User: What is the target, and where does the binder sit?

Reply: It is a gene transfer agent (GTA) like protein from Nitrobacter, possibly a single domain. The starting binder, a three-helix minibinder, lies along a largely hydrophobic helical stretch and the following loop. Every structure and outcome here is computed, not measured.

User: The target sequence is: MTDHSTSPSSRQLQFAGKVRTFNLNDPRVLAMILGGAKLKQVAKMVTIARLGIGRAPLAGQYGDTPEACHKRFLEQVYSVTDVENVIALGLIGGGMAEDEAFALVDEHVSGKPLSANALIASETIAAFCDRSEKTKQTP

The starting binder is: SERASRRAGVRFLQRIEGLLEPAIRMSPDARTRAVREIIRLLEQQFDALLNSPAAGSALYRLERRYLRQIIAALRQFLADQ

Modelled complex:
């Protein structure tokens, strides 16, 4: 007989008319939690791809691919829109809700001096395109 | 015609989103089967784009790059199970 009431991760709480035992530290539950979290990250990658294809948010000089966008940052011919979109998409891919990511860009990037935000955008696009090439563009 | 191709790519990825979202909440065994099916669909789409007369277009190259990254992430997910 397993005594869940003495586990550090176990709690007995009033719920749905009874005191019930709550414990996430179970191998089956942990498999669901950990696998779900990893798969949720992949789902965010698909959302980013869909937004990238559907809105062409990286469109600009040299084209609308991540590689063309990266070239614009390497040659310092990127637009304000490039900085805004790379940061927003990076935040979304990093786990932020779409509306929140665009709201933060509107508040902290749009209409502000670009230097620090351009560095953030440049690092973000470079990581997507080729992490092994990171050393060639450090000033 | 580029607009139509873009819309088709968006629709395909919307379909993949619709398959992934429920898979997140499935049991480990059911989730593994769902992910294998999703990989198969992604590989079919990759091959279709590669064999298209427009395979060299900026749009199709972008789509294939995204598909490759998604497939790799899903394969890593399966390997970690």
């Amino acid at each position: 007989m397993t005594d869940h009431s003495t586990s550090p991760s176990s709690r007995q709480l009033q719920f749905a008319g009874k005191v019930r035992t709550f414990n996430l530290n179970d191998p089956r539950v942990l498999a669901m939690i950990l696998g779900g979290a990893k798969l949720k990250q992949v789902a965010k990658m698909v959302t980013i791809a869909r937004l990238g294809i559907g809105r062409a948010p990286l469109a600009g000089q040299y084209g609308d691919t991540p590689e063309a966008c990266h070239k614009r940052f390497l040659e310092q011919v990127y637009s304000v829109t490039d900085v805004e979109n790379v940061i927003a998409l990076g935040l979304i891919g990093g786990g932020m809700a779409e509306d929140e990511a665009f709201a933060l860009v509107d508040e902290h990037v749009s209409g502000k001096p670009l230097s620090a935000n351009a560095l953030i955008a440049s690092e973000t696009i470079a990581a997507f395109c080729d992490r092994s090439e990171k050393t060639k563009q450090t000033p | 015609s580029e607009r139509a191709s873009r819309r088709a790519g968006v629709r395909f990825l919307q379909r993949i989103e619709g398959l992934l979202e429920p898979a997140i909440r499935m049991s480990p065994d059911a989730r593994t089967r769902a992910v294998r099916e999703i990989i198969r669909l992604l590989e079919q789409q990759f091959d279709a784009l590669l064999n298209s007369p427009a395979a060299g277009s900026a749009l199709y190259r972008l789509e294939r790059r995204y598909l490759r990254q998604i497939i790799a992430a899903l394969r890593q997910f399966l390997a970690d199970q």

Binder Val10 touches target Arg50 and Ile53, and binder Tyr66 touches target Ala49 and Ile53. What is the expected outcome of V10L with Y66F?

Reply: Probably diminished binding. No reliable pose emerges, so contacts cannot explain it. The starting binder remains the working design.

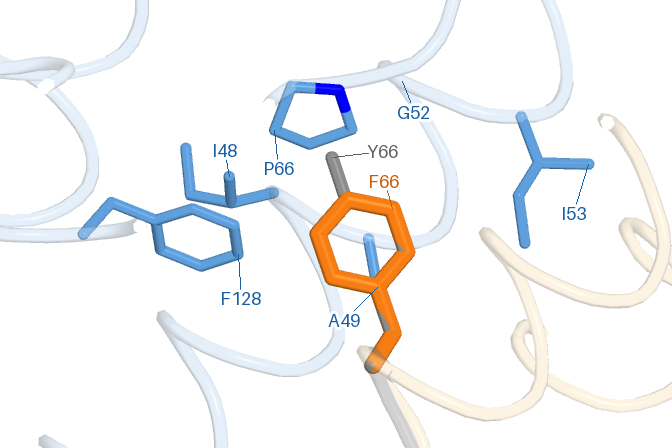
Y66F near target Ala49 and Ile53, with the old side chain gray, the new one orange and target residues blue. Here and below, any dashes link polar atoms that lie close in one sampled model; the discussion ignores those that don't recur across predictions.

User: Leu13 lies against target Val46, Ala49 and Arg50, while Leu59 grazes target Ile53. With L13F and L59H, is binding tightened or loosened?

Reply: Seemingly neither, in the prediction. Phe13 also reaches target Ile53 and His59 stays peripheral. A ring appears tolerated at 13, but neither mutation is kept.

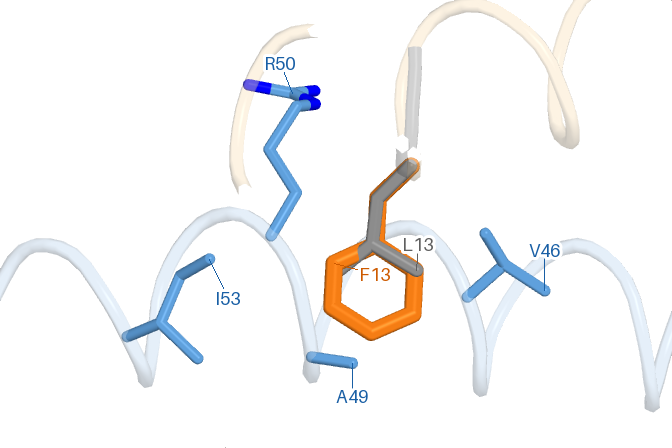
L13F with target Val46, Ala49, Arg50 and Ile53.

User: Gln14 touches target Arg50, Glu17 bonds to target Thr47 and Arg50, Val35 meets target Leu39, and Glu63 meets target Ile53. Could Q14Y, E17N, V35I and E63W cost some grip?

Reply: Yes, the predicted grip loosens, and the pose is uncertain. Neutral asparagine cannot keep Glu17's salt bridge, one possible cause among several.

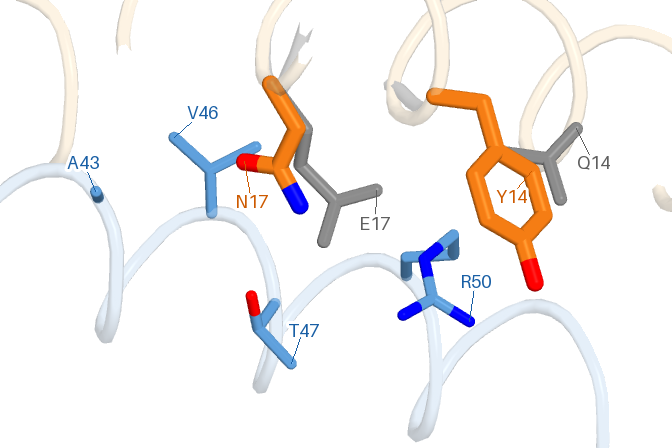
E17N and Q14Y near target Thr47 and Arg50.

User: Gly9 and Arg61 have no steady partners. Do G9A and R61F leave binding unchanged?

Reply: No, predicted binding goes up, making this the working design. Ala9 only brushes target Ile53, while Phe61 settles against target Ile92 and Phe102, plausibly burying hydrophobic surface. Binder Arg64 and Arg68 gain salt bridges to target Glu98 and Asp99.

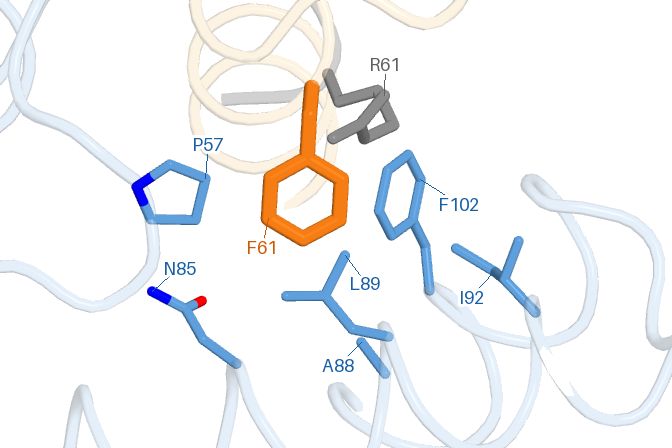
R61F with target Leu89, Ile92 and Phe102.

User: Val10 touches target Arg50 and Ile53, and Leu62 skims target Asn85. What should V10F with L62E do?

Reply: Probably diminish binding. Glu62 hydrogen-bonds to target Asn85, but Phe10 loses target Ile53, perhaps because the ring fits poorly.

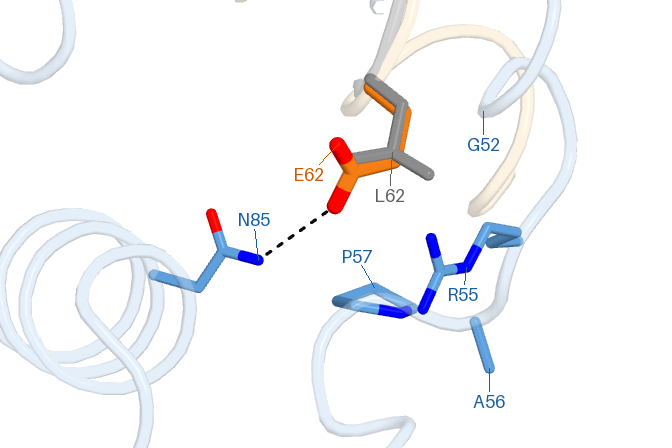
L62E near target Arg55, Pro57 and Asn85.

User: On the target, Glu17 bonds to Thr47 and Arg50, Leu20 covers Leu39, Ala43 and Val46, Tyr66 meets Ala49 and Ile53, and Gln69 grazes Met45 and Asp106. Do E17Y, L20Y, Y66M and Q69N tighten or loosen binding?

Reply: They loosen it greatly, by the look of the prediction, with no dependable pose. The tyrosines may crowd the target helix, and Glu17's charge is gone.

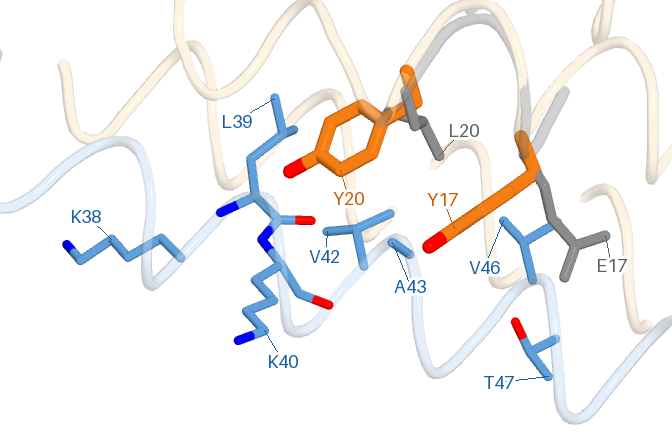
E17Y and L20Y near target Ala43, Val46 and Thr47.

User: Gln69 skims target Met45 and Asp106, and Phe77 rests on target Gly35, Lys38 and Leu39. Could Q69S with F77D cost some grip?

Reply: Yes, the modelled grip loosens. Ser69 stays marginal and Asp77 keeps only target Lys38. A complementary charge apparently cannot replace the ring's broad cover.

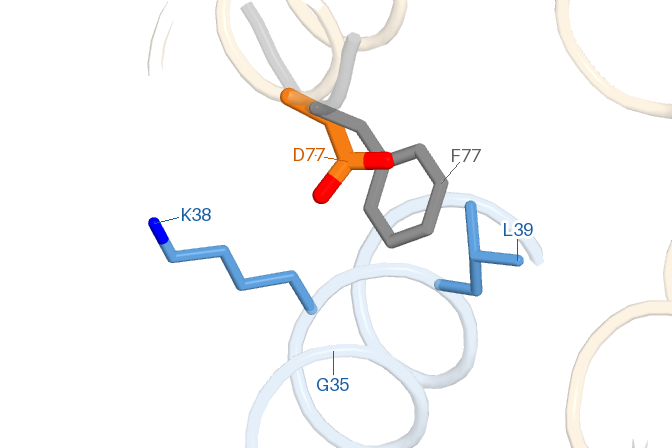
F77D with target Gly35, Lys38 and Leu39.

User: Binder Arg31 hydrogen-bonds to the backbone of target Ala31 and touches target Gly35 and Leu39; Gln69 is marginal. Do R31A and Q69M leave binding unchanged?

Reply: No, computed binding goes down. The new alanine hardly reaches target Leu39, and Met69 only brushes target Met45. The lost hydrogen bond and packing may be responsible.

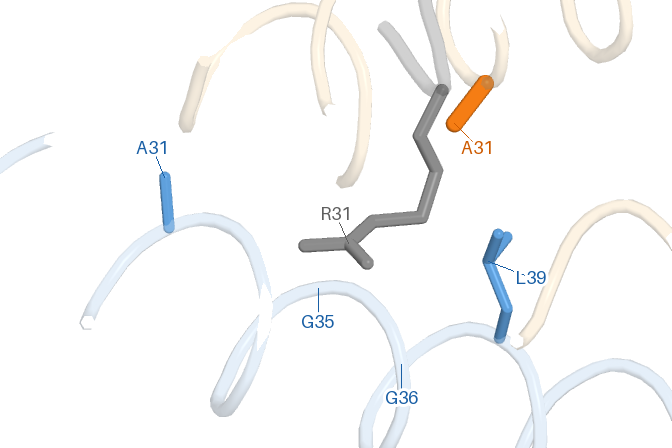
R31A with target Ala31, Gly35 and Leu39.

User: Leu62 grazes target Asn85, and Tyr66 lies on target Ala49 and Ile53. What is the expected outcome of L62T with Y66D?

Reply: Probably much improved binding, and this becomes the working design. Thr62 hydrogen-bonds to the backbone of target Arg55, Asp66 retains target Ala49, and binder Arg68 gains a salt bridge to target Asp106. Smaller polar side chains may let the third helix seat better, though neither mutation is tested alone.

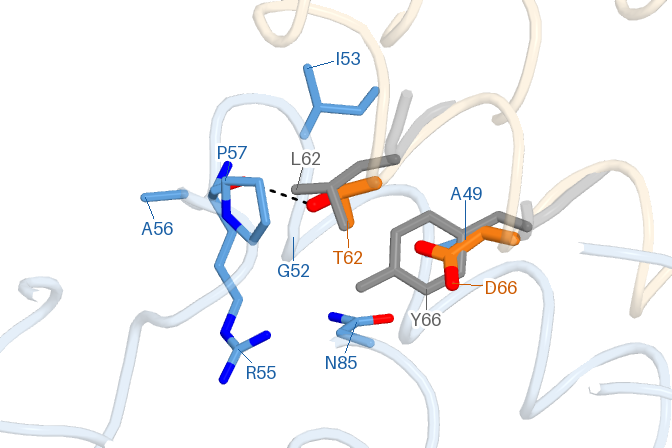
L62T and Y66D with target Ala49, Arg55 and Pro57.

User: Leu20 now covers target Val42, Ala43 and Val46, and Phe61 meets target Pro57, Asn85, Leu89 and Phe102. With L20N and F61V, is binding tightened or loosened?

Reply: Greatly loosened, the prediction suggests, with no trustworthy pose. Making one hydrophobic contact polar and shrinking another could weaken both patches.

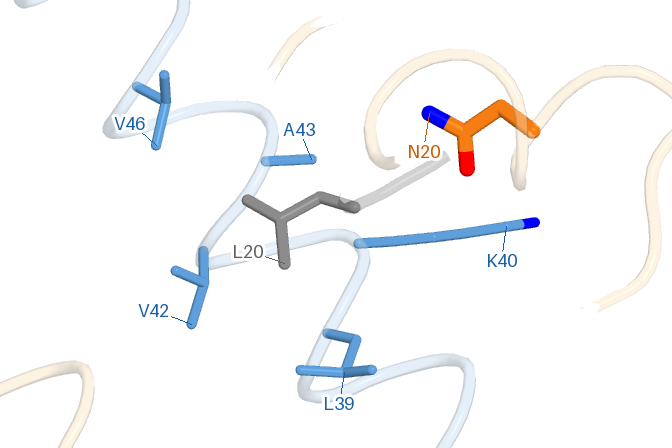
L20N near target Val42, Ala43 and Val46.

User: Gln14 touches target Arg50, Phe46 has no steady partner, and Arg64 and Asp80 form salt bridges with target Glu98 and Lys38. Could Q14E, F46Y, R64M and D80I cost some grip?

Reply: No, the predicted grip tightens, giving a new working design. Glu14 stays on target Arg50, Tyr46 hydrogen-bonds to target Asp99, Met64 meets target Phe102, and Ile80 grazes target Ala31. Binder Gln76 now bonds to target Lys38. Together, these seem to outweigh the lost salt bridges.

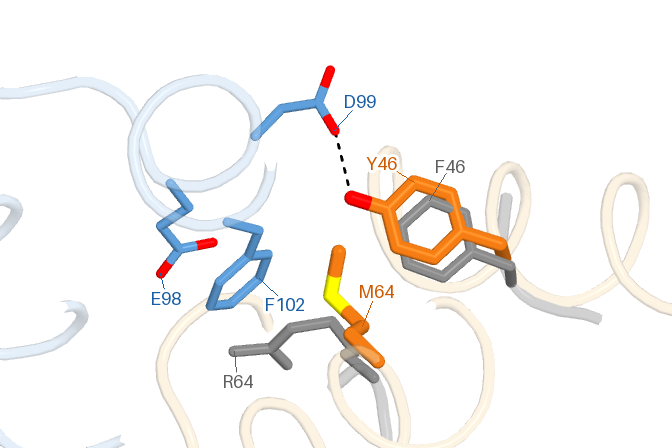
R64M and F46Y with target Glu98, Asp99 and Phe102.

User: On the target, Leu13 covers the Val46 to Ile53 stretch, Arg31 bonds to Ala31, Phe61 nestles among Pro57, Leu89, Ile92 and Phe102, and Thr62 touches Arg55 and Pro57. Do L13F, R31M, F61R and T62K leave binding unchanged?

Reply: No, predicted binding falls sharply and the binder shifts. Phe13 keeps its partners, Met31 loses the hydrogen bond, Lys62 moves to target Gly52, and Arg61 finds no steady partner. The vacated pocket is a likely contributor.

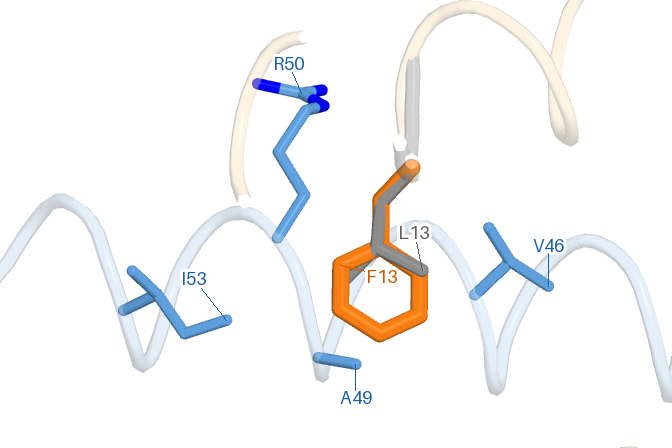
L13F against target Val46, Ala49, Arg50 and Ile53.

User: Phe61 fills that pocket, and Gln76 hydrogen-bonds to target Lys38. What is expected from F61L with Q76N?

Reply: Probably much diminished binding. Leu61 touches only target Glu98 and Phe102, and the shorter Asn76 loses target Lys38. Leucine may be too small for the pocket.

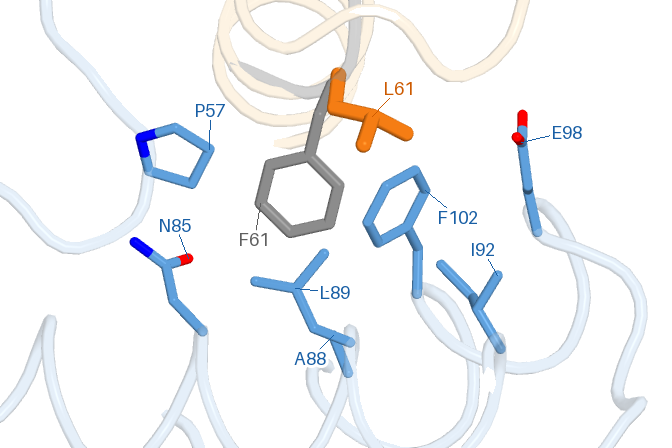
F61L with target Leu89, Glu98 and Phe102.

User: Phe77 rests on target Gly35, Lys38 and Leu39. Does F77W, with the pocket mutation F61L, tighten or loosen binding?

Reply: It loosens it greatly, as modelled. Trp77 hydrogen-bonds to the backbone of target Gly35, but binder Gln76 loses its bond. Leu61 again misses target Ala88 and Ile92, suggesting that hydrophobicity alone is insufficient.

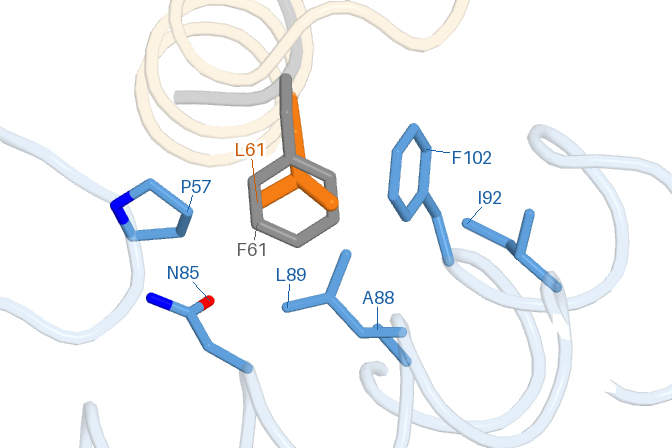
F61L with target Pro57, Leu89, Ile92 and Phe102.

User: Glu17 bonds to target Thr47 and Arg50, and Arg31 to the backbone of target Ala31. Could E17N with R31V cost some grip?

Reply: Yes, the predicted grip loosens greatly, and no pose is reliable. Both replacements are shorter and uncharged, so presumably cannot maintain those polar links.

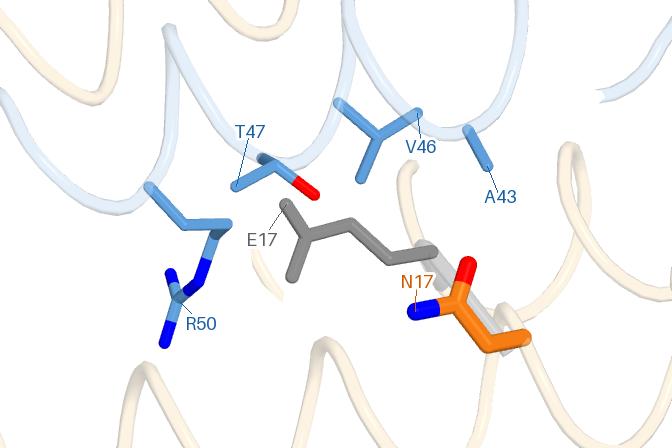
E17N near target Val46, Thr47 and Arg50.

User: On the target, Val10 touches Arg50 and Ile53, Leu59 grazes Gly54, Arg65 pairs with Glu84 and Asp106, and Arg68 with Asp99 and Asp106. Do V10A, L59R, R65G and R68D leave binding unchanged?

Reply: No, computed binding drops steeply, without a settled pose. Aspartate would face an acidic patch, and glycine may also destabilize the helix.

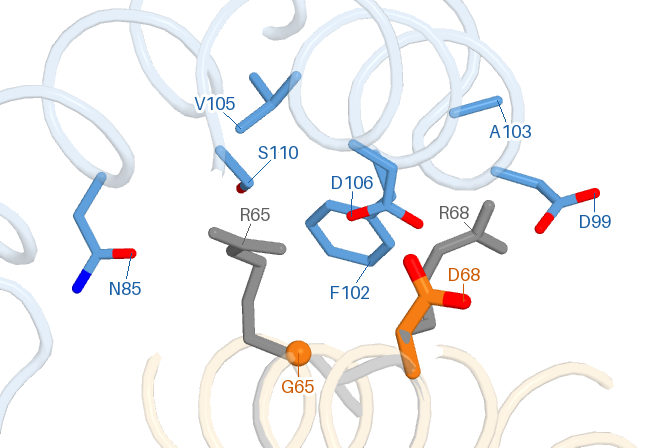
R65G and R68D near target Asp99, Phe102 and Asp106.

User: Phe61 occupies the pocket, and Met64 lies on target Phe102. What is the expected outcome of F61R with M64R?

Reply: Probably much diminished binding. The binder shifts and neither arginine makes steady contact. Since Arg64 coexists with Phe61 in earlier working designs, losing the ring is the likelier cause.

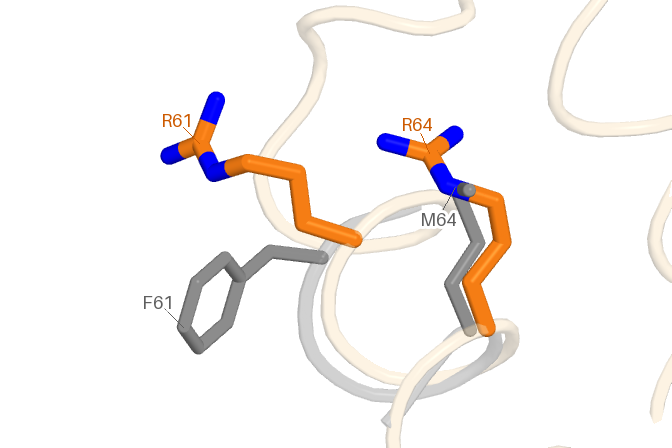
F61R and M64R, with no target residue close enough to draw.

User: Arg31 bonds to target Ala31, and Phe61 sits in the pocket. With R31M and F61R, is binding tightened or loosened?

Reply: Greatly loosened, by the look of the prediction, with an uncertain pose. Methionine cannot donate that hydrogen bond, and arginine likely suits the hydrophobic pocket poorly.

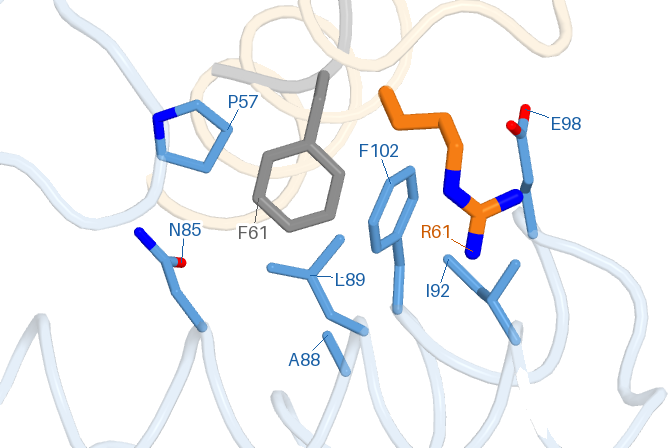
F61R near target Pro57, Leu89, Ile92 and Phe102.

User: Which design is best overall?

Reply: The one carrying G9A, Q14E, F46Y, R61F, L62T, R64M, Y66D and D80I. It is predicted to bind far better than the start, with a confidently modelled interface.

Its sequence is: SERASRRAAVRFLERIEGLLEPAIRMSPDARTRAVREIIRLLEQQYDALLNSPAAGSALYFTEMRDLRQIIAALRQFLAIQ

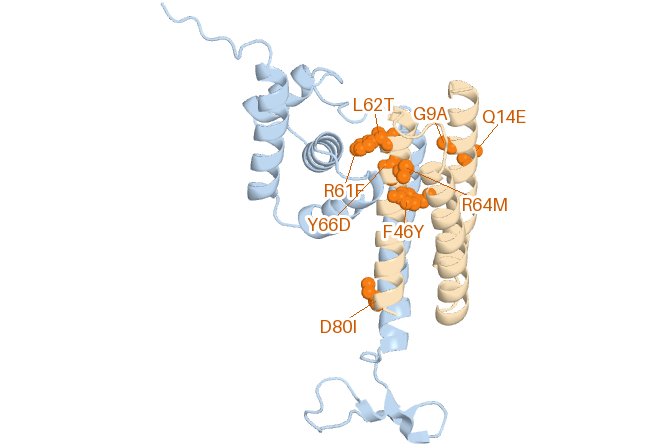
The final complex, target pale blue and binder pale orange, with mutated side chains as orange spheres.

User: What does this target want from a binder?

Reply: Mutations come in groups, so individual roles are inferred. The predictions favor phenylalanine at binder position 61, among target Pro57, Leu89, Ile92 and Phe102, and hydrophobic Val10, Leu13, Leu20 and Phe77 along the target's Gly35 to Ile53 stretch. Around these, they favor Glu17 facing target Thr47 and Arg50, Arg31 reaching the target backbone, Arg65 and Arg68 facing the acidic patch, and small polar residues at 62 and 66. They disfavor shrinking or charging binder position 61, making 20 or 77 polar, and removing the charges at 17, 31, 65 and 68.